Redesigning a nanobody against an archaeal NTP transferase domain protein

The target is an NTP transferase domain-containing protein from Archaea: MLGIVMAGGRSSRMGFEKQLINFGGLTLLDIACNAIMDAGLTCLVAVSKNAPKTMEYAISRYNCIITPGNGYSMDVSFILNLVGSPLITVPSDLPFIKKDHVLSMMRNFTGKSMAGVLLRDGKIVYTGINIVSNSIFDHLYFFEDYSLSLNLNTVKDLEILMKSI

The starting nanobody, numbered sequentially along its chain, is: QVQLQESGGGLVQPGGSLRLSCTASESTFPLVAMGWYRQISGKERELVARIRFGDGSTDYSDSVKGRFTITRDNTKNTVYLQMNSLKRGDTAVYYCNALFEGGPFELLIWGQGTQVTVSS

The predicted pose of the binder on its target:
Amino acid sequence: MLGIVMAGGRSSRMGFEKQLINFGGLTLLDIACNAIMDAGLTCLVAVSKNAPKTMEYAISRYNCIITPGNGYSMDVSFILNLVGSPLITVPSDLPFIKKDHVLSMMRNFTGKSMAGVLLRDGKIVYTGINIVSNSIFDHLYFFEDYSLSLNLNTVKDLEILMKSI
Amino acid sequence: QVQLQESGGGLVQPGGSLRLSCTASESTFPLVAMGWYRQISGKERELVARIRFGDGSTDYSDSVKGRFTITRDNTKNTVYLQMNSLKRGDTAVYYCNALFEGGPFELLIWGQGTQVTVSS
Repeated sequence: MLGIVMAGGRSSRMGFEKQLINFGGLTLLDIACNAIMDAGLTCLVAVSKNAPKTMEYAISRYNCIITPGNGYSMDVSFILNLVGSPLITVPSDLPFIKKDHVLSMMRNFTGKSMAGVLLRDGKIVYTGINIVSNSIFDHLYFFEDYSLSLNLNTVKDLEILMKSI
Repeated sequence: QVQLQESGGGLVQPGGSLRLSCTASESTFPLVAMGWYRQISGKERELVARIRFGDGSTDYSDSVKGRFTITRDNTKNTVYLQMNSLKRGDTAVYYCNALFEGGPFELLIWGQGTQVTVSS
């Protein structure tokens, strides 16, 4: 199974590329790549012109696919046509993502596309960790590790994150 | 899935020569360029040599011009780096990469690296 870090998104709320924010001596992009590689998977970083600094950083360090940057569903469709299924996709904004999250998704994969989620206050929260086999999401996998609920969307999220180191 | 296989590294004395090879696995997408980069300990990867498959044009870093030559095997997805007049400053991990194109996307794949050590 190939692991894909989705790193081509524009960070409209922050005015800078959150994929490159340093956390614990690593960029968020590096943390996502490490979760995949530590799980024993080949890692491919999906980059686009919407995040040009992230693209420059990634192409000198990782295997990359440069996509049109037309959103998750469109970009994953291009990647599936290039490299085949199944894929595990991870976002580049989860500072606490680890190999164990990747491995638990893989262990529970049954051949159908599966979204990794948390149950929080009676509501389903999508983590962005997904296994894609046919572009249709039929299954949910419920993570128990609520550190995955922390993602970097605002300057306030960054402040909260820095206190939790 | 595309993979690169590198070989030809090792230990050599100053003034010696080595030849690196890199083979890209077959892909449904056109292979358009291959290159060699190196990482000297404590530094970032830097370009050494690159060859474009369309017109055969090459690029070299100034530090290797006249000493290193990149060539391709037209019958395989293989490139070679001939390294002559090696210096201790050429000691590094050497990485091959390959660039594929397919419509609106580009795929860049790195090799695992091969150690070159120039020492007396």

All structures and binding effects here are computed rather than measured, and the predictions may be mistaken.

1. Q: Which way does predicted affinity move with L99->K, in the binder's CDR3 loop? A: Downward. The replacement trades a hydrophobic side chain for a positively charged one. Neither version has a reliably modelled position on the target, so no contact explains the drop. The starting design remains the parent sequence.

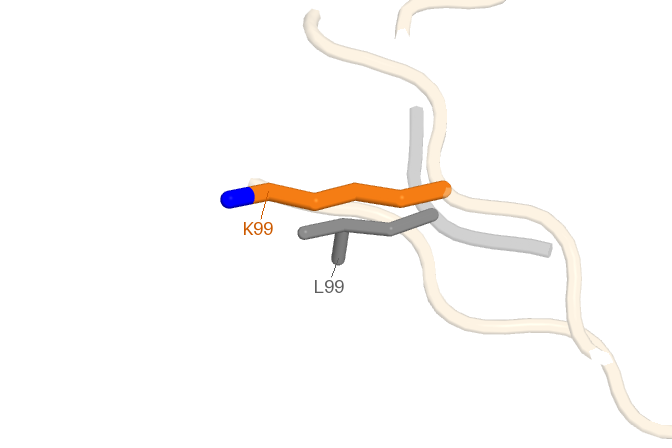
L99->K, with the old side chain gray and the new one orange; target residues are blue in these close-ups, though none is near enough to appear here. In every panel, a dashed line is a polar contact in that particular model; the description keeps to bonds found in a majority of the models.

2. Q: Could you say whether L107->I, also in CDR3, is a favourable change for binding? A: No, it is predicted to be unfavourable. Isoleucine keeps leucine's size and greasiness but branches closer to the backbone. The binding arrangement is uncertain before and after, leaving the cause open, and L107 stays.

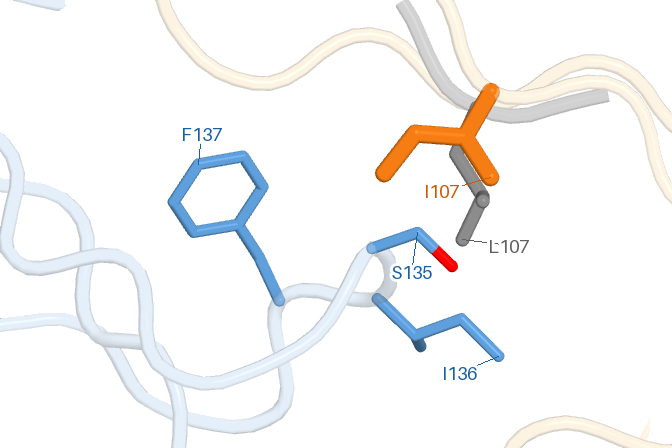
L107->I near target S135, I136 and F137, with the old binder laid onto the new pose.

3. Q: What does F105->H in CDR3 do to the strength of the complex? A: It weakens it, by prediction. Histidine offers a smaller, more polar ring than phenylalanine. Without a trustworthy placement for either binder, the loss cannot be tied to any target residue. The parent sequence keeps F105.

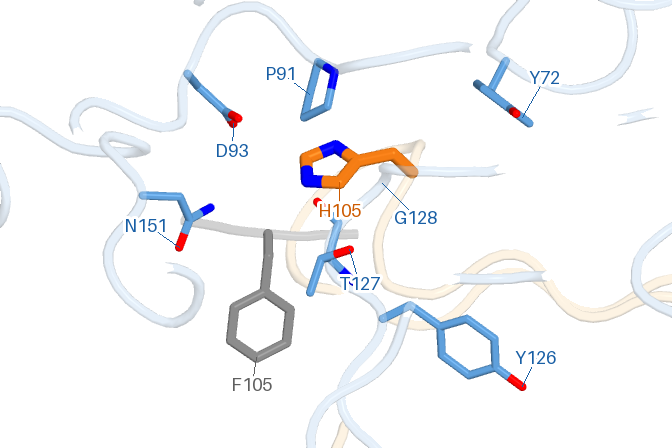
F105->H with target Y72, P91, D93, Y126, T127, G128 and N151, the old binder superimposed on the new pose.

4. Q: Does L107->F make the binder–target association less stable? A: Yes, the modelled association becomes less stable. An aromatic ring adds bulk to this CDR3 position, but how the binder sits remains unresolved. Neither hydrophobic alternative has matched leucine, which is retained.

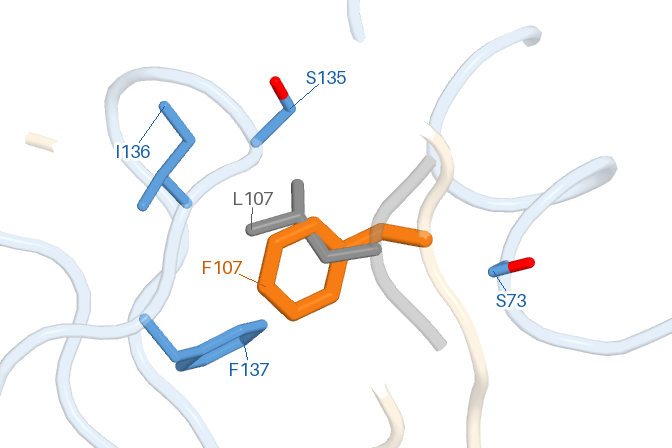
L107->F near target S73, S135, I136 and F137, with the old binder laid onto the new pose.

5. Q: Would the E106->L variant be a stronger or a weaker candidate for binding? A: Weaker, the prediction suggests. CDR3 gives up a negative charge for a hydrophobic group. There are no dependable contacts to compare, and the replacement is dropped.

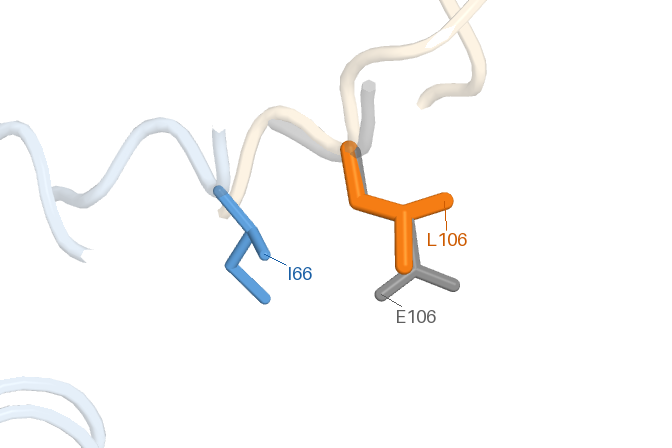
E106->L beside target I66.

6. Q: In which direction does I109->N move the expected affinity? A: Downward. A small polar amide replaces a branched hydrocarbon at the end of CDR3. Neither binder settles convincingly on the target, so the reason is unclear. The parent sequence is unchanged.

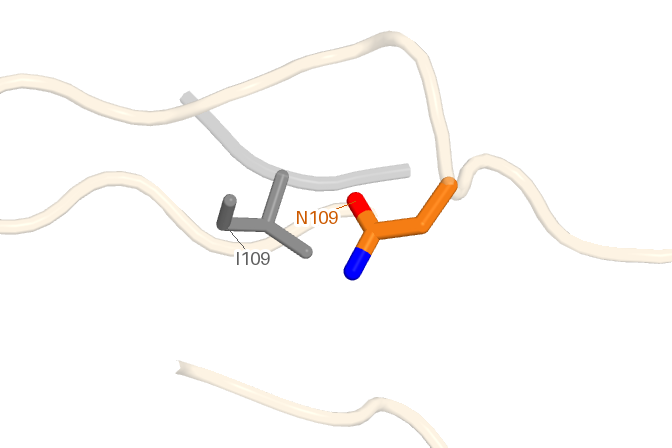
I109->N, with the old binder laid onto the new pose and no target residue close enough to draw.

7. Q: Is P104->D in CDR3 favourable for binding the target? A: Yes, it is predicted to be favourable. Where the parent had no reliable placement, the variant has a defined one, with binder D104 resting against P68 in a target loop. Aspartate shows no salt bridge, so the benefit may come from releasing proline's constraint on the backbone and letting CDR3 fit the surface. This variant becomes the parent sequence.

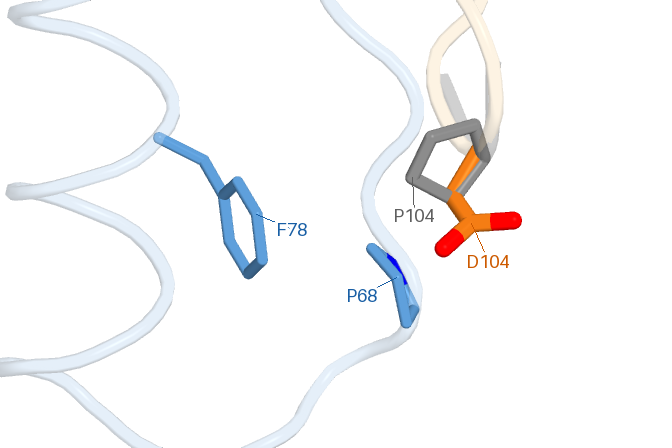
P104->D with target P68 and F78.

8. Q: How does L107->K affect the strength of the complex? A: It weakens the predicted complex greatly. In the new parent, binder L107 lies against L44 and I65, both in target strands. With lysine, the binder no longer has a credible placement. A charged group probably suits this hydrophobic patch poorly, although the earlier results with isoleucine and phenylalanine suggest that shape matters too. L107 stays.

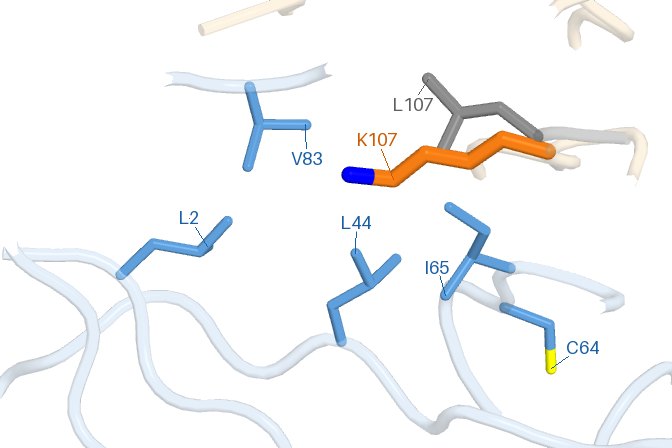
L107->K with target L2, L44, C64, I65 and V83, the variant laid onto the earlier design's pose.

9. Q: Does L107->P make the association less stable? A: Yes, far less stable in the prediction. Leucine's contacts with target L44 and I65 again give way to an uncertain arrangement. Proline has less reach and restricts the backbone, which may disturb the stretch of CDR3 running beside the target's strand. The parent sequence keeps leucine.

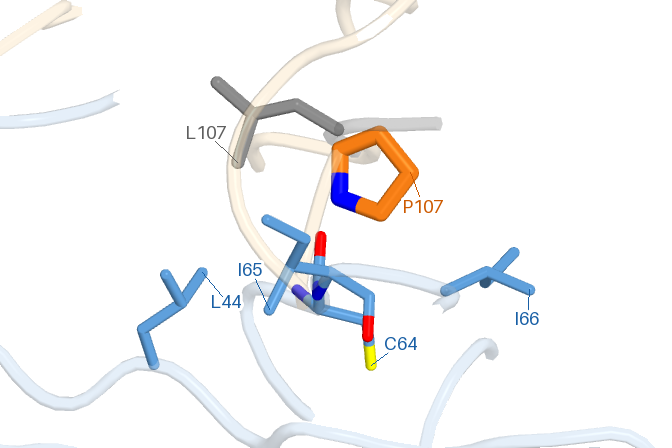
L107->P with target L44, C64, I65 and I66, the variant superimposed on the earlier design's pose.

10. Q: Is the E106->M variant a stronger or a weaker candidate? A: Neither; its predicted binding is about the same. Both glutamate and methionine lean on target I66 and form a backbone-to-backbone hydrogen bond with it. That bond needs no particular side chain, which may explain why the charge is dispensable here. Leucine fared worse in step 5, though in a different parent, so the tolerance may have limits. E106 is retained.

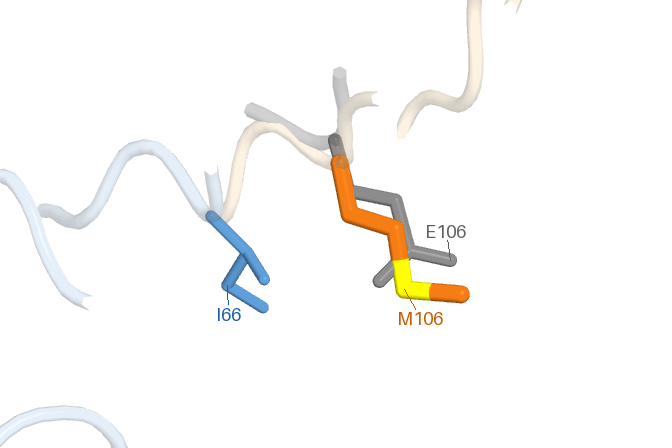
E106->M beside target I66.

11. Q: Which way does computed affinity go with T28->Y, in CDR1? A: Downward. Binder T28 only grazes L82 on a target helix, and with tyrosine the whole binding arrangement becomes doubtful. A large ring may be awkward at this edge of the interface, but so faint an original contact explains little. The parent sequence keeps T28.

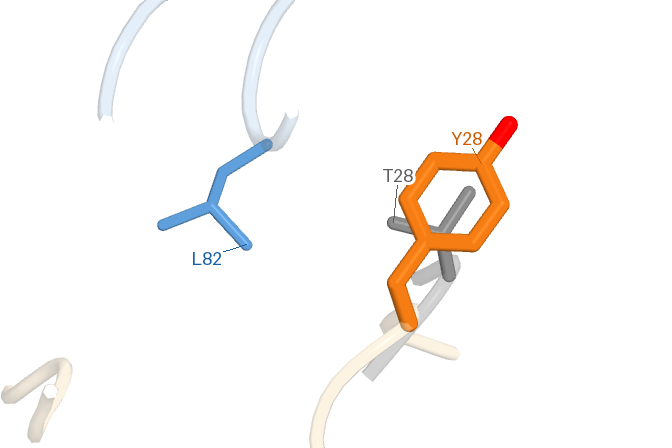
T28->Y near target L82.

12. Q: Could you say whether F105->Y is a favourable change? A: Yes, the prediction is strongly favourable. Binder F105 nestles against target I65, T67, P68, F78 and L82. Tyrosine gives up L82 but holds the rest, and it both touches and hydrogen-bonds to D75 on the target helix. Binder F29, in CDR1, also comes to rest on target F78. The likely advantage is a ring that still covers the hydrophobic surface while offering a hydroxyl to the acidic residue at its border. Y105 joins D104 in the parent sequence.

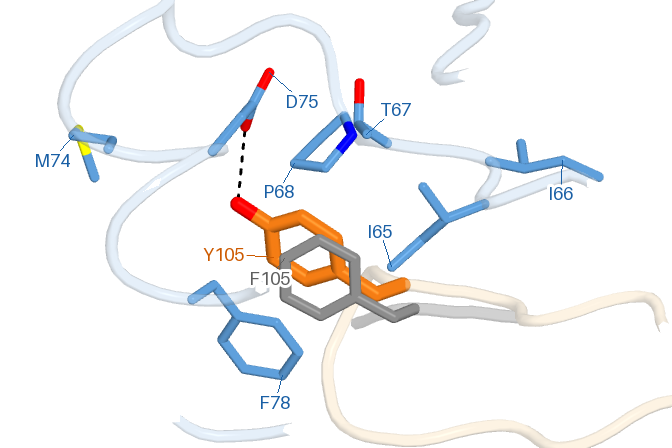
F105->Y among target I65, I66, T67, P68, M74, D75 and F78.

13. Q: What does Y105->P do to the strength of the complex? A: It is expected to weaken it severely. Tyrosine spans the target from I65, T67 and P68 across to D75 and F78, whereas the proline variant cannot be placed with any assurance. Losing both the aromatic surface and the hydrogen bond to D75 is a plausible cause, perhaps compounded by a stiffer backbone. Y105 stays.

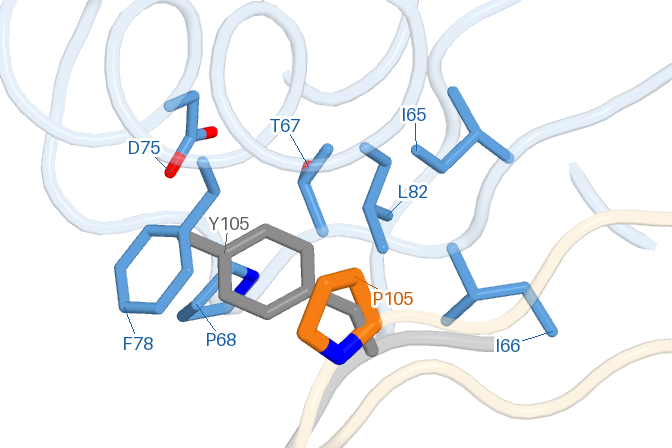
Y105->P among target I65, I66, T67, P68, D75, F78 and L82.

14. Q: Does L108->I in CDR3 make the association less stable? A: No, predicted stability is about the same. Both side chains meet target I59, and the backbone hydrogen bond to target C64 persists. Isoleucine adds a contact with target I66, while binder Y105 loses its close fit against target D75. These shifts may offset each other, and the parent sequence keeps L108.

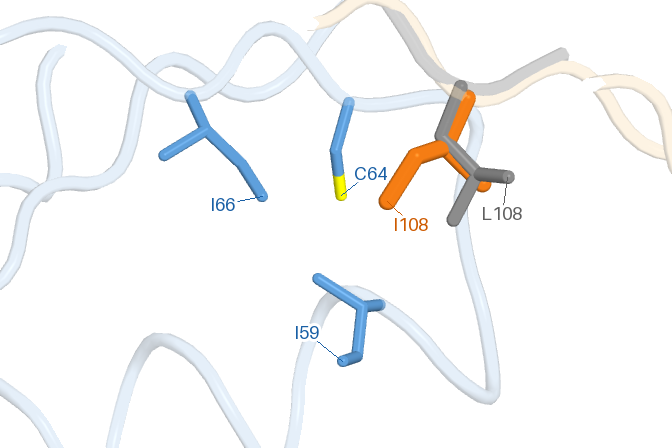
L108->I with target I59, C64 and I66.

15. Q: Would the Y105->T variant be a stronger or a weaker candidate? A: Much weaker, as modelled. Threonine still touches target T67 and F78 but loses I65, P68 and D75, including the hydrogen bond. Binder F29 also parts from target F78. A hydroxyl alone is evidently not enough: it seems to need the long aromatic side chain that fills the site and carries it to D75. Tyrosine is retained.

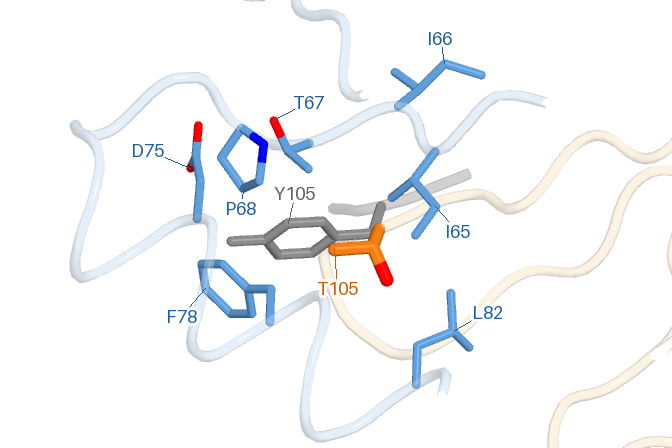
Y105->T among target I65, I66, T67, P68, D75, F78 and L82.

16. Q: Where does predicted affinity move with T28->K + G102->L? A: Upward. In CDR3, binder G102 merely brushes target F78, while L102 sits against both F78 and L82. In CDR1, T28's faint touch on target L82 gives way to a lysine with no persistent target contact, and binder F29 loses its contact with F78. Fuller coverage of the hydrophobic helix face is a reasonable explanation, but neither replacement is tested alone, so neither can take the credit. Both are carried forward.

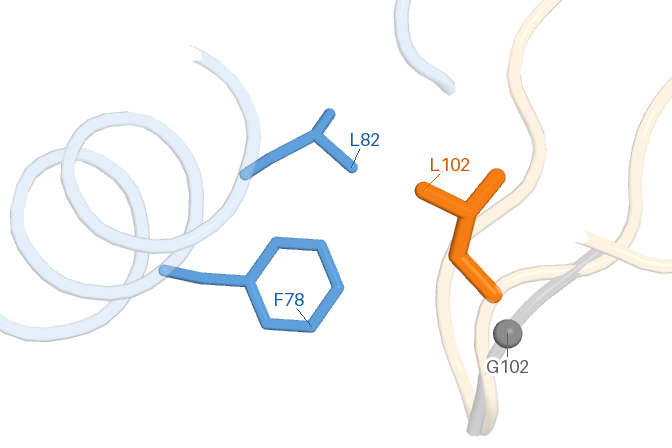
G102->L with target F78 and L82.

The best design overall carries T28->K + G102->L + P104->D + F105->Y. It has a confidently modelled interface and is predicted to bind far better than the starting nanobody.

Its sequence is: QVQLQESGGGLVQPGGSLRLSCTASESKFPLVAMGWYRQISGKERELVARIRFGDGSTDYSDSVKGRFTITRDNTKNTVYLQMNSLKRGDTAVYYCNALFELGDYELLIWGQGTQVTVSS

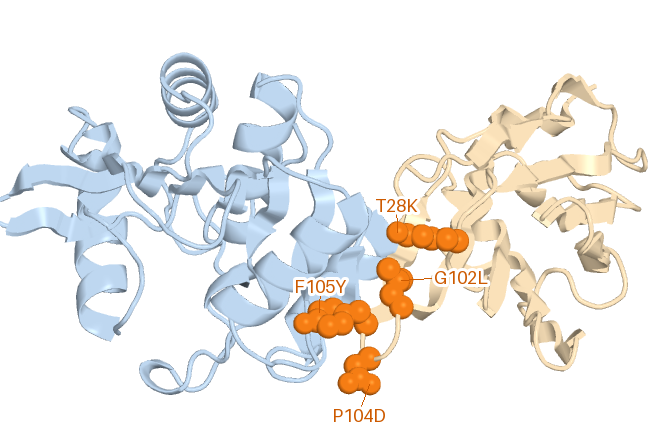
The whole final complex, with the target pale blue, the binder pale orange and the side chains that differ from the start shown as orange spheres.

The predictions favor a binder that lays CDR3 along the target's C64–T67 strand and covers the neighbouring helix face. Backbone hydrogen bonds from binder E106 to target I66 and from binder L108 to target C64 align the loop. Glutamate or methionine serves at 106, and leucine or isoleucine at 108. Binder Y105 is central, with its ring against target I65, T67, P68 and F78 and a hydrogen bond to D75. Beside it, aspartate is preferred to proline at 104, next to target P68.

On the helix, the favored design sets hydrophobic side chains against target F78 and L82: binder L102 meets both, and F29 meets L82. Further along, binder I109 touches target N63. Framework W110 rests on target S60 and Y62 and hydrogen-bonds to the backbone of I59 and Y62, while its own backbone bonds to N63. Framework E44 forms a salt bridge with target R61. The roles of F29, W110 and E44 rest on the modelled structure alone, since none is varied.

The predictions argue most strongly against proline or threonine at binder position 105 and lysine or proline at 107, where leucine outperforms every alternative tried despite having no noted contact in the final model. Tyrosine at 28 is also disfavored. So are lysine at 99, histidine at 105, leucine at 106 and asparagine at 109, although these are judged only on a binder whose placement is uncertain.